User: The target is a PadR family transcriptional regulator from an Actinomycetes bacterium.

Target sequence: MAGKLTTTSYVVLALVERMQPATAYDLKTLAHSTVFNFWALPHTVLYTETRKLAADGMLDADEESGGRRRRLFSLTTAGRDALNVWRSEPTSDFLELRDPGLLRLFAGGDPKVLAAAQLERHQAQLDDYRELAAALDDQNETGDGATGLRSVLAAGIAIEETYIQFWASIVKDGFAR

Starting antibody Fv, numbered sequentially along each chain: VH: QVQLQESGPGLVKPSETLSLTCTVSGSSVESENWHWVRQPPGKGLEGLGVILDDGEASYNSALMSRVTISKDNSKSQVSLKMSSLTAADTAVYYCARILRSRRLDVWGQGTTVTVSS VL: DIQMTQSPSSLSASLGDRVTISCSASQGIFIFLNWYQQKPDGTVKLLIYYAARLHSGVPSRFSGSGSGTDYTLTISSLQPEDIATYYCQQGYNSPTTFGGGTKLEIK

Modelled complex:
């Protein structure tokens, strides 16, 4: 599918723009701290898409010499142009939600057992988001990417607070209203 | 609660292969990322490489031809192998847990390795 | 690889002094700068992450600042237990790299 870009393609291009020159490990690390809070990808998909984009001329891949090569990725002019067009387009596409805790609860799982595990996981996620948001607030960053990241983290924090409120009420009282 | 303990030989001969083990307690070796760092006498810290939760490893570019990092989830261990040792490889060797932002939040106490005839 | 340059390489100060240690990266590292303390016995502890965030259990006299390429660790009032060597480290890209260290002694 030469010349056709997917949402996964644009996620990779945006990560490379922020970190270039970057390895796939660098992109994965940044993604875990940023975009995966709203657009999760399996790490194998991230690696596969990065190589595909290099083959399609959207990324430059620069191989280091040595026994265990690592590839450093950067945007080409074509990659940068594609990213710029895409991020300027509005979208009315709706969110997709895949929630393993809610799924098991729907399927008749024990609410208190499910809630205990889910509460711990959501609290850990909220703590991570708050740390990154605070770190960004401490930095006097003024770029559009930094502002966008701060806005997305604020949304992620609000979502995690809602999940924590829900699961905490089940841990305490059984079922919430 | 997470504790790391390095172990291995104190003295090895040049040209031999160094084998070090980091035993992890209080955390899952499988689900976390682990880093090896060394410090030659009177020198600073030098990162050797990392092994990730997916089993992938990444190495210091100056050492990548000689260093292998692996983990054994059943033994709760992270291992370092370094081939073709020279006197320049004499150092204290540390293992550490590496988190997001690549911060090393838990360190072992270190083990001294001397490379000498 | 990203080079991390610390200054000074050694520092001598009196108890109660304000101490400042600088760290410079060969390229921008965003917010991914960490600080470590190595005690004379070789024990290493994380002090600061995300350039300015205190790790759990670190005394509030330690602070970090900076962005881009230039970062600073500050000890507001030097204590006897602060005798150590201090290292910065970038967590921005592979391989992660350390500064050369700053050995802190008390007069």
């Amino acid at each position: 599918m030469a010349g056709k870009l997917t949402t996964t393609s644009y996620v990779v291009l945006a990560l490379v723009e922020r970190m270039q020159p970057a390895t796939a490990y660098d992109l994965k690390t940044l993604a875990h701290s940023t975009v995966f809070n709203f657009w999760a990808l399996p790490h194998t998909v991230l690696y596969t898409e990065t190589r595909k984009l290099a083959a399609d001329g959207m990324l430059d891949a620069d191989e280091e010499s040595g026994g265990r090569r690592r590839r450093l990725f950067s945007l080409t002019t074509a990659g940068r142009d594609a990213l710029n067009v895409w991020r300027s387009e509005p979208t009315s596409d709706f969110l997709e939600l895949r929630d393993p805790g809610l799924l098991r609860l729907f399927a008749g799982g024990d609410p208190k057992v499910l809630a205990a595990a889910q509460l711990e996981r959501h609290q850990a996620q909220l703590d991570d988001y708050r740390e990154l948001a605070a770190a960004l607030d401490d930095q006097n960053e003024t770029g559009d990417g930094a502002t966008g990241l701060r806005s997305v983290l604020a949304a992620g924090i609000a979502i995690e607070e809602t999940y924590i409120q829900f699961w905490a009420s089940i841990v305490k009282d059984g079922f919430a209203r | 609660q997470v504790q790391l303990q390095e172990s291995g030989p104190g003295l090895v001969k040049p040209s031999e292969t160094l084998s070090l083990t980091c035993t992890v307690s209080g955390s899952s070796v499988e689900s976390e990322n682990w880093h090896w760092v060394r410090q030659p006498p009177g020198k600073g810290l030098e990162g050797l490489g990392v092994i990730l939760d997916d089993g992938e490893a990444s190495y210091n570019s100056a050492l990548m031809s000689r260093v292998t990092i692996s983990k054994d989830n059943s033994k709760s261990q992270v291992s370092l192998k370094m081939s073709s040792l020279t006197a320049a490889d004499t150092a204290v060797y540390y293992c550490a847990r590496i988190l997001r932002s690549r911060r090393l939040d838990v360190w072992g106490q270190g083990t001294t390795v001397t490379v000498s005839s | 690889d990203i080079q991390m340059t610390q200054s000074p390489s050694s520092l001598s100060a009196s108890l109660g002094d304000r101490v400042t240690i600088s760290c410079s990266a060969s390229q921008g590292i965003f917010i991914f700068l960490n600080w470590y303390q190595q005690k004379p016995d070789g024990t290493v502890k994380l002090l600061i992450y995300y350039a300015a965030r205190l790790h759990s259990g670190v005394p509030s006299r330690f602070s970090g600042s900076g962005s881009g390429t230039d970062y600073t660790l500050t000890i507001s009032s030097l204590q006897p237990e602060d005798i150590a060597t201090y290292y910065c480290q970038q967590g921005y890209n592979s391989p992660t790299t350390f500064g050369g260290g700053t050995k802190l002694e008390i007069k």

Reply: Every verdict on binding comes from a predicted interface score, and the structures are likewise computed rather than measured.

User: The first candidate combines heavy R102D and light Y49L. What happens?

Reply: Heavy Arg102, in CDR-H3, lies against target Tyr25, forming a salt bridge with Asp26 and a hydrogen bond with Thr29. Light framework Tyr49 hydrogen-bonds to target Glu131. The candidate is predicted to bind far worse, with no reliable placement. Aspartate may repel target Asp26, and leucine lacks a hydroxyl, but their effects cannot be separated.

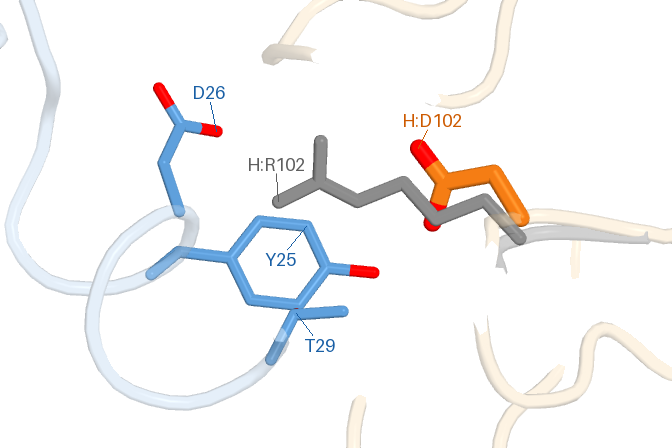
Heavy R102D is overlaid on the earlier pose by target Tyr25, Asp26 and Thr29, with the old side chain gray, the new orange and the target blue. Dashes in these pictures mark polar contacts in a single prediction; the discussion ignores those that don't recur across predictions.

User: What about light I29V?

Reply: Light Ile29, in CDR-L1, makes no consistent target contact. The modelled interaction gets much stronger, and this becomes the template, the design that subsequent replacements build on. Valine makes no consistent contact either, but light Phe32 now reaches target Thr29 and light Asn93 hydrogen-bonds to target Asp26. The smaller side chain may let the loops settle differently.

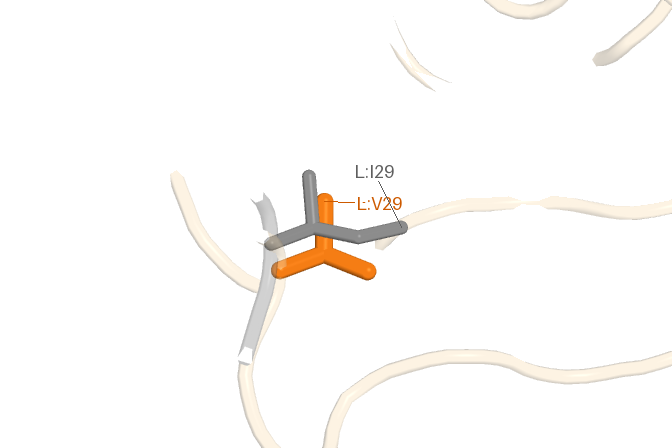
Light I29V is shown with no target residue close enough to draw.

User: And heavy L52I and R102Y with light Y50F?

Reply: Heavy Leu52, in CDR-H2, rests on target Tyr25, heavy Arg102 engages target Tyr25, Asp26 and Thr29, and light Tyr50, in CDR-L2, touches target Ala135. This candidate is far inferior by the score. Its position on the target is uncertain, so contacts cannot explain the loss.

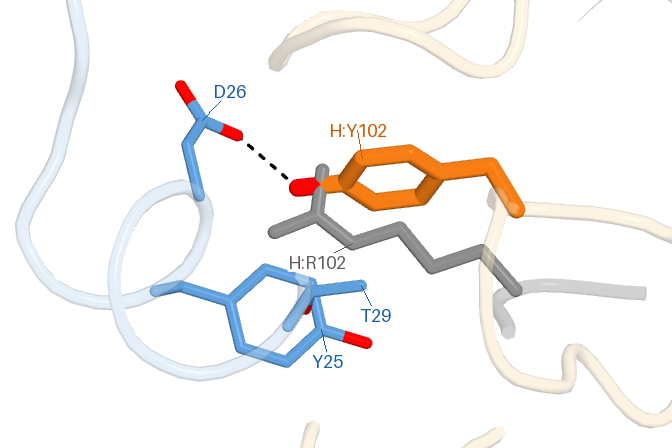
Heavy R102Y appears with target Tyr25, Asp26 and Thr29.

User: How does light N93D fare?

Reply: Light Asn93, in CDR-L3, hydrogen-bonds to target Asp26. The replacement is predicted to be severely damaging. It keeps nearly the same shape but puts a negative charge beside that aspartate, so repulsion is the likely cause.

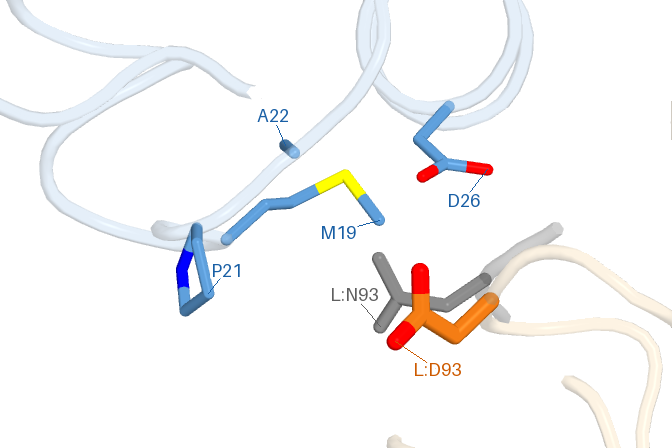
Light N93D is shown among target Met19, Pro21, Ala22 and Asp26.

User: What if heavy R102V accompanies light Y49L?

Reply: The arginine pairs with target Asp26, and the tyrosine bonds to target Glu131. Predicted binding is much worse. Heavy Val102 only grazes target Thr29, while light Leu49 meets target Glu131 without a hydrogen bond. Either lost polar interaction could be responsible.

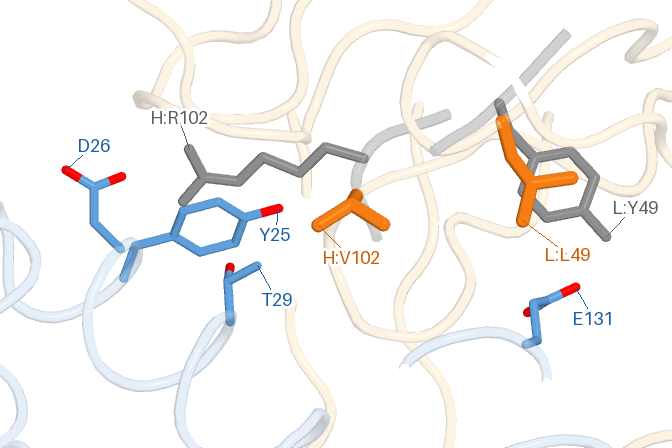
Heavy R102V and light Y49L appear with target Tyr25, Asp26, Thr29 and Glu131.

User: What does heavy V50I do?

Reply: Heavy Val50, in CDR-H2, sits against target Tyr25. The replacement is predicted to be neutral, so the template keeps valine. Isoleucine touches the same ring, and its extra carbon apparently adds little.

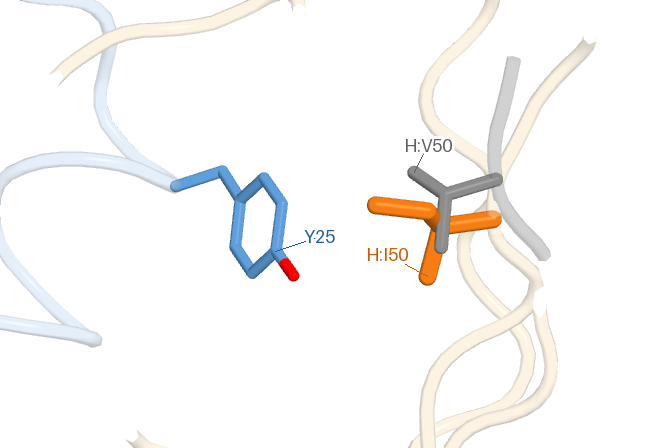
Heavy V50I is shown beside target Tyr25.

User: How about heavy R102M with light I31F and Y49R?

Reply: Heavy Arg102 and light Tyr49 hold target Asp26 and Glu131 respectively, while light Ile31, in CDR-L1, contacts target Ala135 and Gln139. The modelled interaction gets far weaker. No dependable arrangement emerges, leaving the cause unresolved.

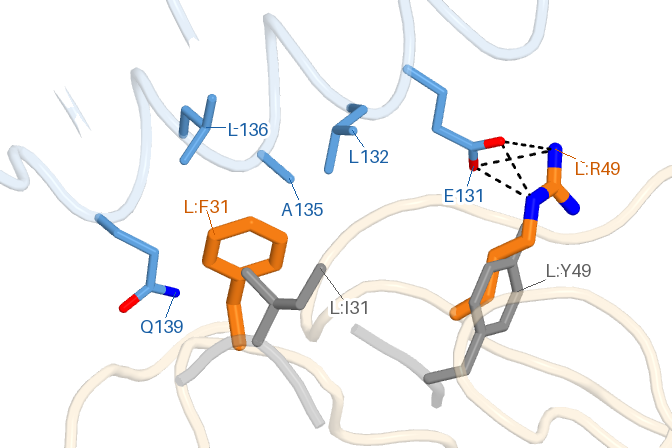
Light I31F and Y49R appear with target Glu131, Leu132, Ala135, Leu136 and Gln139.

User: And heavy R102L with light Y49F and P95V?

Reply: Besides the arginine at target Asp26 and the tyrosine at target Glu131, this changes light Pro95 in CDR-L3, which brushes target Arg70. The combination is predicted to be deleterious. Heavy Leu102 touches only target Thr29, light Phe49 meets target Glu131 without bonding, and light Val95 has no consistent contact. Lost polar bonds or an altered loop could explain it.

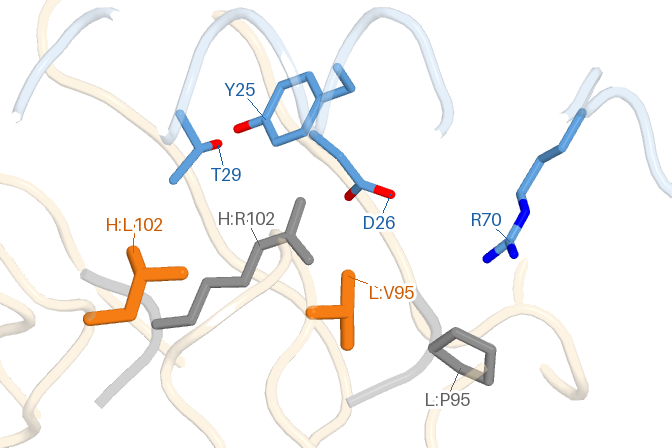
Heavy R102L and light P95V are shown with target Tyr25, Asp26, Thr29 and Arg70.

User: What comes of light R53S and Y92D?

Reply: Light Arg53, in CDR-L2, touches target Ala134 and forms a salt bridge with Asp138. Light Tyr92, in CDR-L3, lies on target Met19 and hydrogen-bonds to the Arg18 backbone. The candidate is inferior by the score. Both new residues hardly reach the target, probably because they are too short, and light Asp92 also brings negative charge near target Asp26.

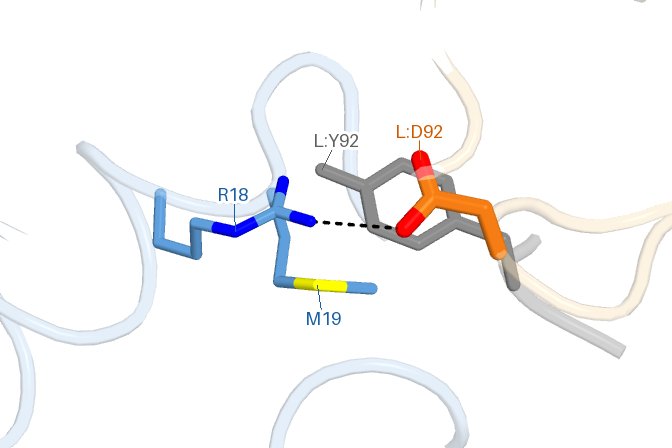
Light Y92D appears beside target Arg18 and Met19.

User: What about heavy R102Y with light Y92H and S94W?

Reply: Heavy Arg102 pairs with target Asp26, light Tyr92 bonds to the target Arg18 backbone, and light Ser94, in CDR-L3, hydrogen-bonds to target Asp26 through both backbone and side chain. Together the replacements are predicted to be highly damaging. Heavy Tyr102 keeps a bond to target Thr29, and light Trp94 reaches target Tyr25 and Arg70. However, the salt bridge, the Arg18 bond and the serine's side-chain bond disappear, which may outweigh the added packing.

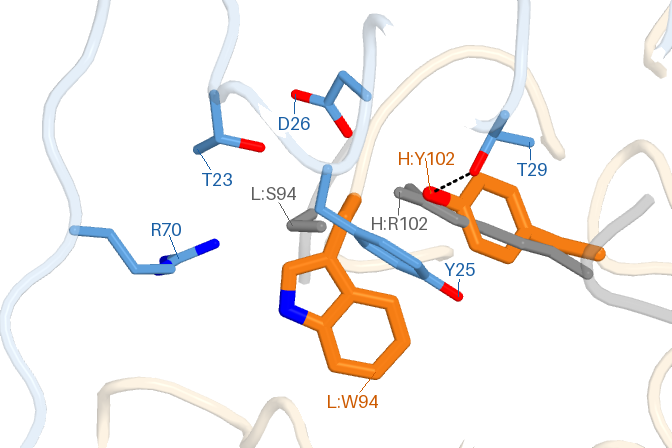
Heavy R102Y and light S94W are shown with target Thr23, Tyr25, Asp26, Thr29 and Arg70.

User: How do heavy L52D, E56D and R100K fare?

Reply: In CDR-H2, heavy Leu52 rests on target Tyr25 and heavy Glu56 has no consistent contact. Heavy Arg100, in CDR-H3, touches target His32. This candidate is superior by the score and becomes the template. Both new aspartates form salt bridges with target Lys28, while heavy Asp52 hydrogen-bonds to target Tyr25 and heavy Asp56 to target Tyr47. The heavy Lys100 backbone bonds to target Ser33. Short acids around the lysine plausibly help, though no replacement is isolated.

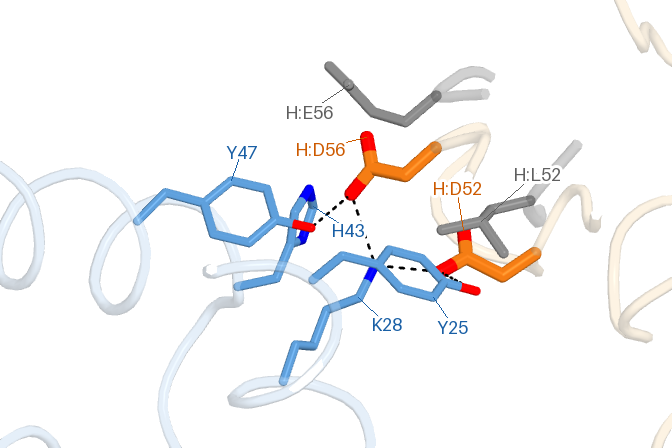
Heavy E56D and L52D appear with target Tyr25, Lys28, His43 and Tyr47.

User: And heavy S58M?

Reply: Heavy Ser58, in CDR-H2, touches target Tyr25. The replacement is predicted to be tolerated, with no clear gain, and the template stands. Methionine also reaches target Arg70, but heavy Lys100 loses its bond to target Ser33, perhaps offsetting that.

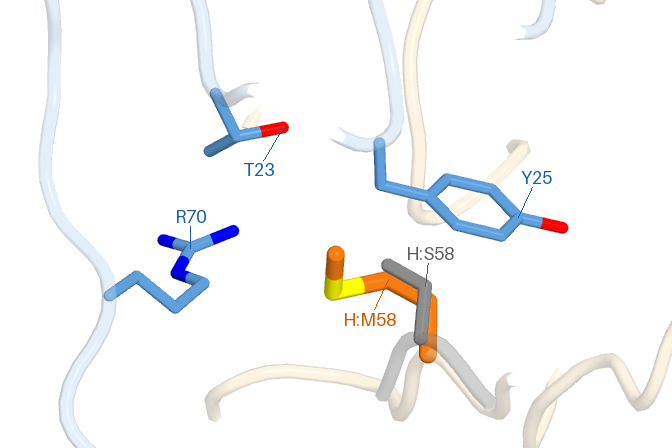
Heavy S58M is shown near target Thr23, Tyr25 and Arg70.

User: What if heavy S58M comes with light N93Y?

Reply: The serine touches target Tyr25, and light Asn93 now only skims target Met19 and Asp26. The pair is predicted to be advantageous, and both enter the template. Heavy Met58 again spans target Tyr25 and Arg70. Light Tyr93 lies against target Met19 and Asp26 and hydrogen-bonds to the Met19 backbone. Since methionine alone is neutral, the uncharged ring probably supplies the gain, although the two may cooperate.

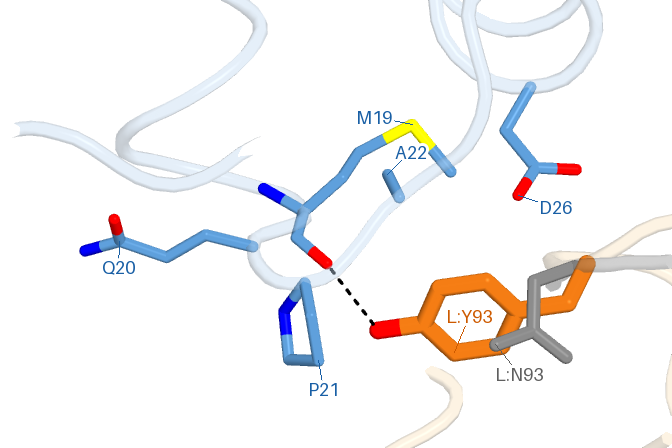
Light N93Y appears among target Met19, Gln20, Pro21, Ala22 and Asp26.

User: What does heavy R102Q do?

Reply: In this template, heavy Arg102 touches only target Thr29. The modelled interaction is essentially unchanged, and arginine stays. Glutamine keeps that contact, and there is no longer a salt bridge to lose. The earlier losses involving this position all include other replacements, so they do not establish that arginine is required.

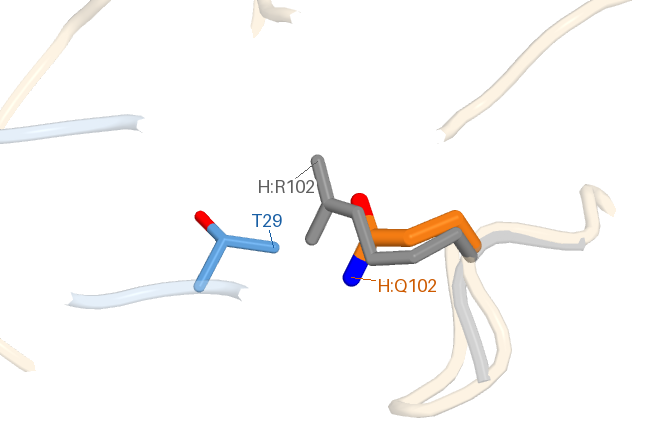
Heavy R102Q is shown beside target Thr29.

User: How about light I31V?

Reply: Light Ile31 contacts target Leu136 and Gln139. The candidate is predicted to bind about equally well, leaving the template unchanged. Valine keeps both contacts and adds target Ala135, suggesting that either branched side chain fits.

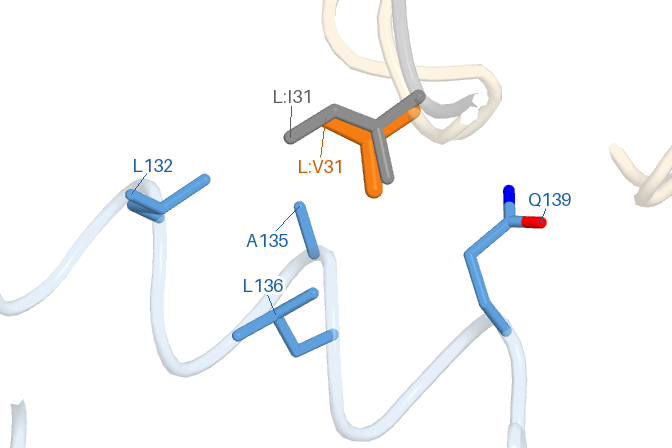
Light I31V appears with target Leu132, Ala135, Leu136 and Gln139.

User: Which design is best overall?

Reply: It carries heavy L52D, E56D, S58M and R100K with light I29V and N93Y. It is predicted to bind far better than the start, and its interface is modelled with confidence.

Its sequence is: VH: QVQLQESGPGLVKPSETLSLTCTVSGSSVESENWHWVRQPPGKGLEGLGVIDDDGDAMYNSALMSRVTISKDNSKSQVSLKMSSLTAADTAVYYCARILKSRRLDVWGQGTTVTVSS VL: DIQMTQSPSSLSASLGDRVTISCSASQGVFIFLNWYQQKPDGTVKLLIYYAARLHSGVPSRFSGSGSGTDYTLTISSLQPEDIATYYCQQGYYSPTTFGGGTKLEIK

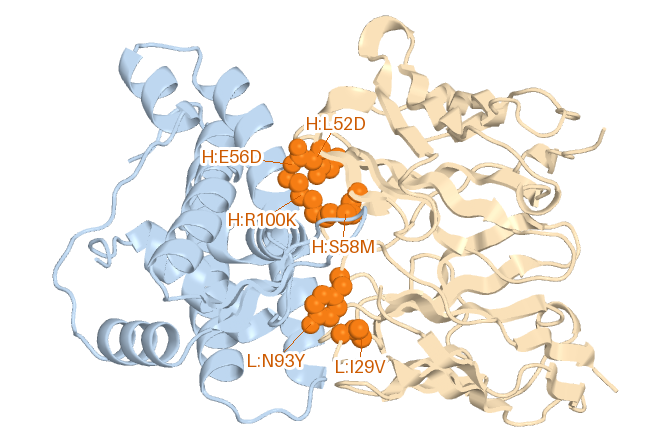
The final complex shows the target in pale blue, the binder in pale orange and the changed side chains as orange spheres.

User: What does this target want from a binder?

Reply: The predictions favor short acidic side chains at heavy 52, 54 and 56, surrounding target Lys28 and hydrogen-bonding to Tyr25, His32 and Tyr47. They also favor tyrosines at light 92 and 93, which cover target Met19 and bond to the backbone there and at Arg18. Valine is preferred to isoleucine at light 29, apparently for an indirect effect.

In the best model, target Glu131 takes a hydrogen bond from light Tyr49 and a salt bridge from heavy Arg103, while light Phe30, Ile31 and Tyr50 cover the hydrophobic patch of target Leu132, Ala135 and Leu136. Conservative replacements are tolerated at heavy 50 and light 31, as is glutamine at heavy 102 once that position's salt bridge is gone.

The clearest thing to avoid is negative charge at light 93, beside target Asp26. The predictions also disfavor candidates that shorten light Arg53 and Tyr92 together, or that replace light Tyr49 along with a salt-bridged heavy Arg102, although the individual costs remain unknown.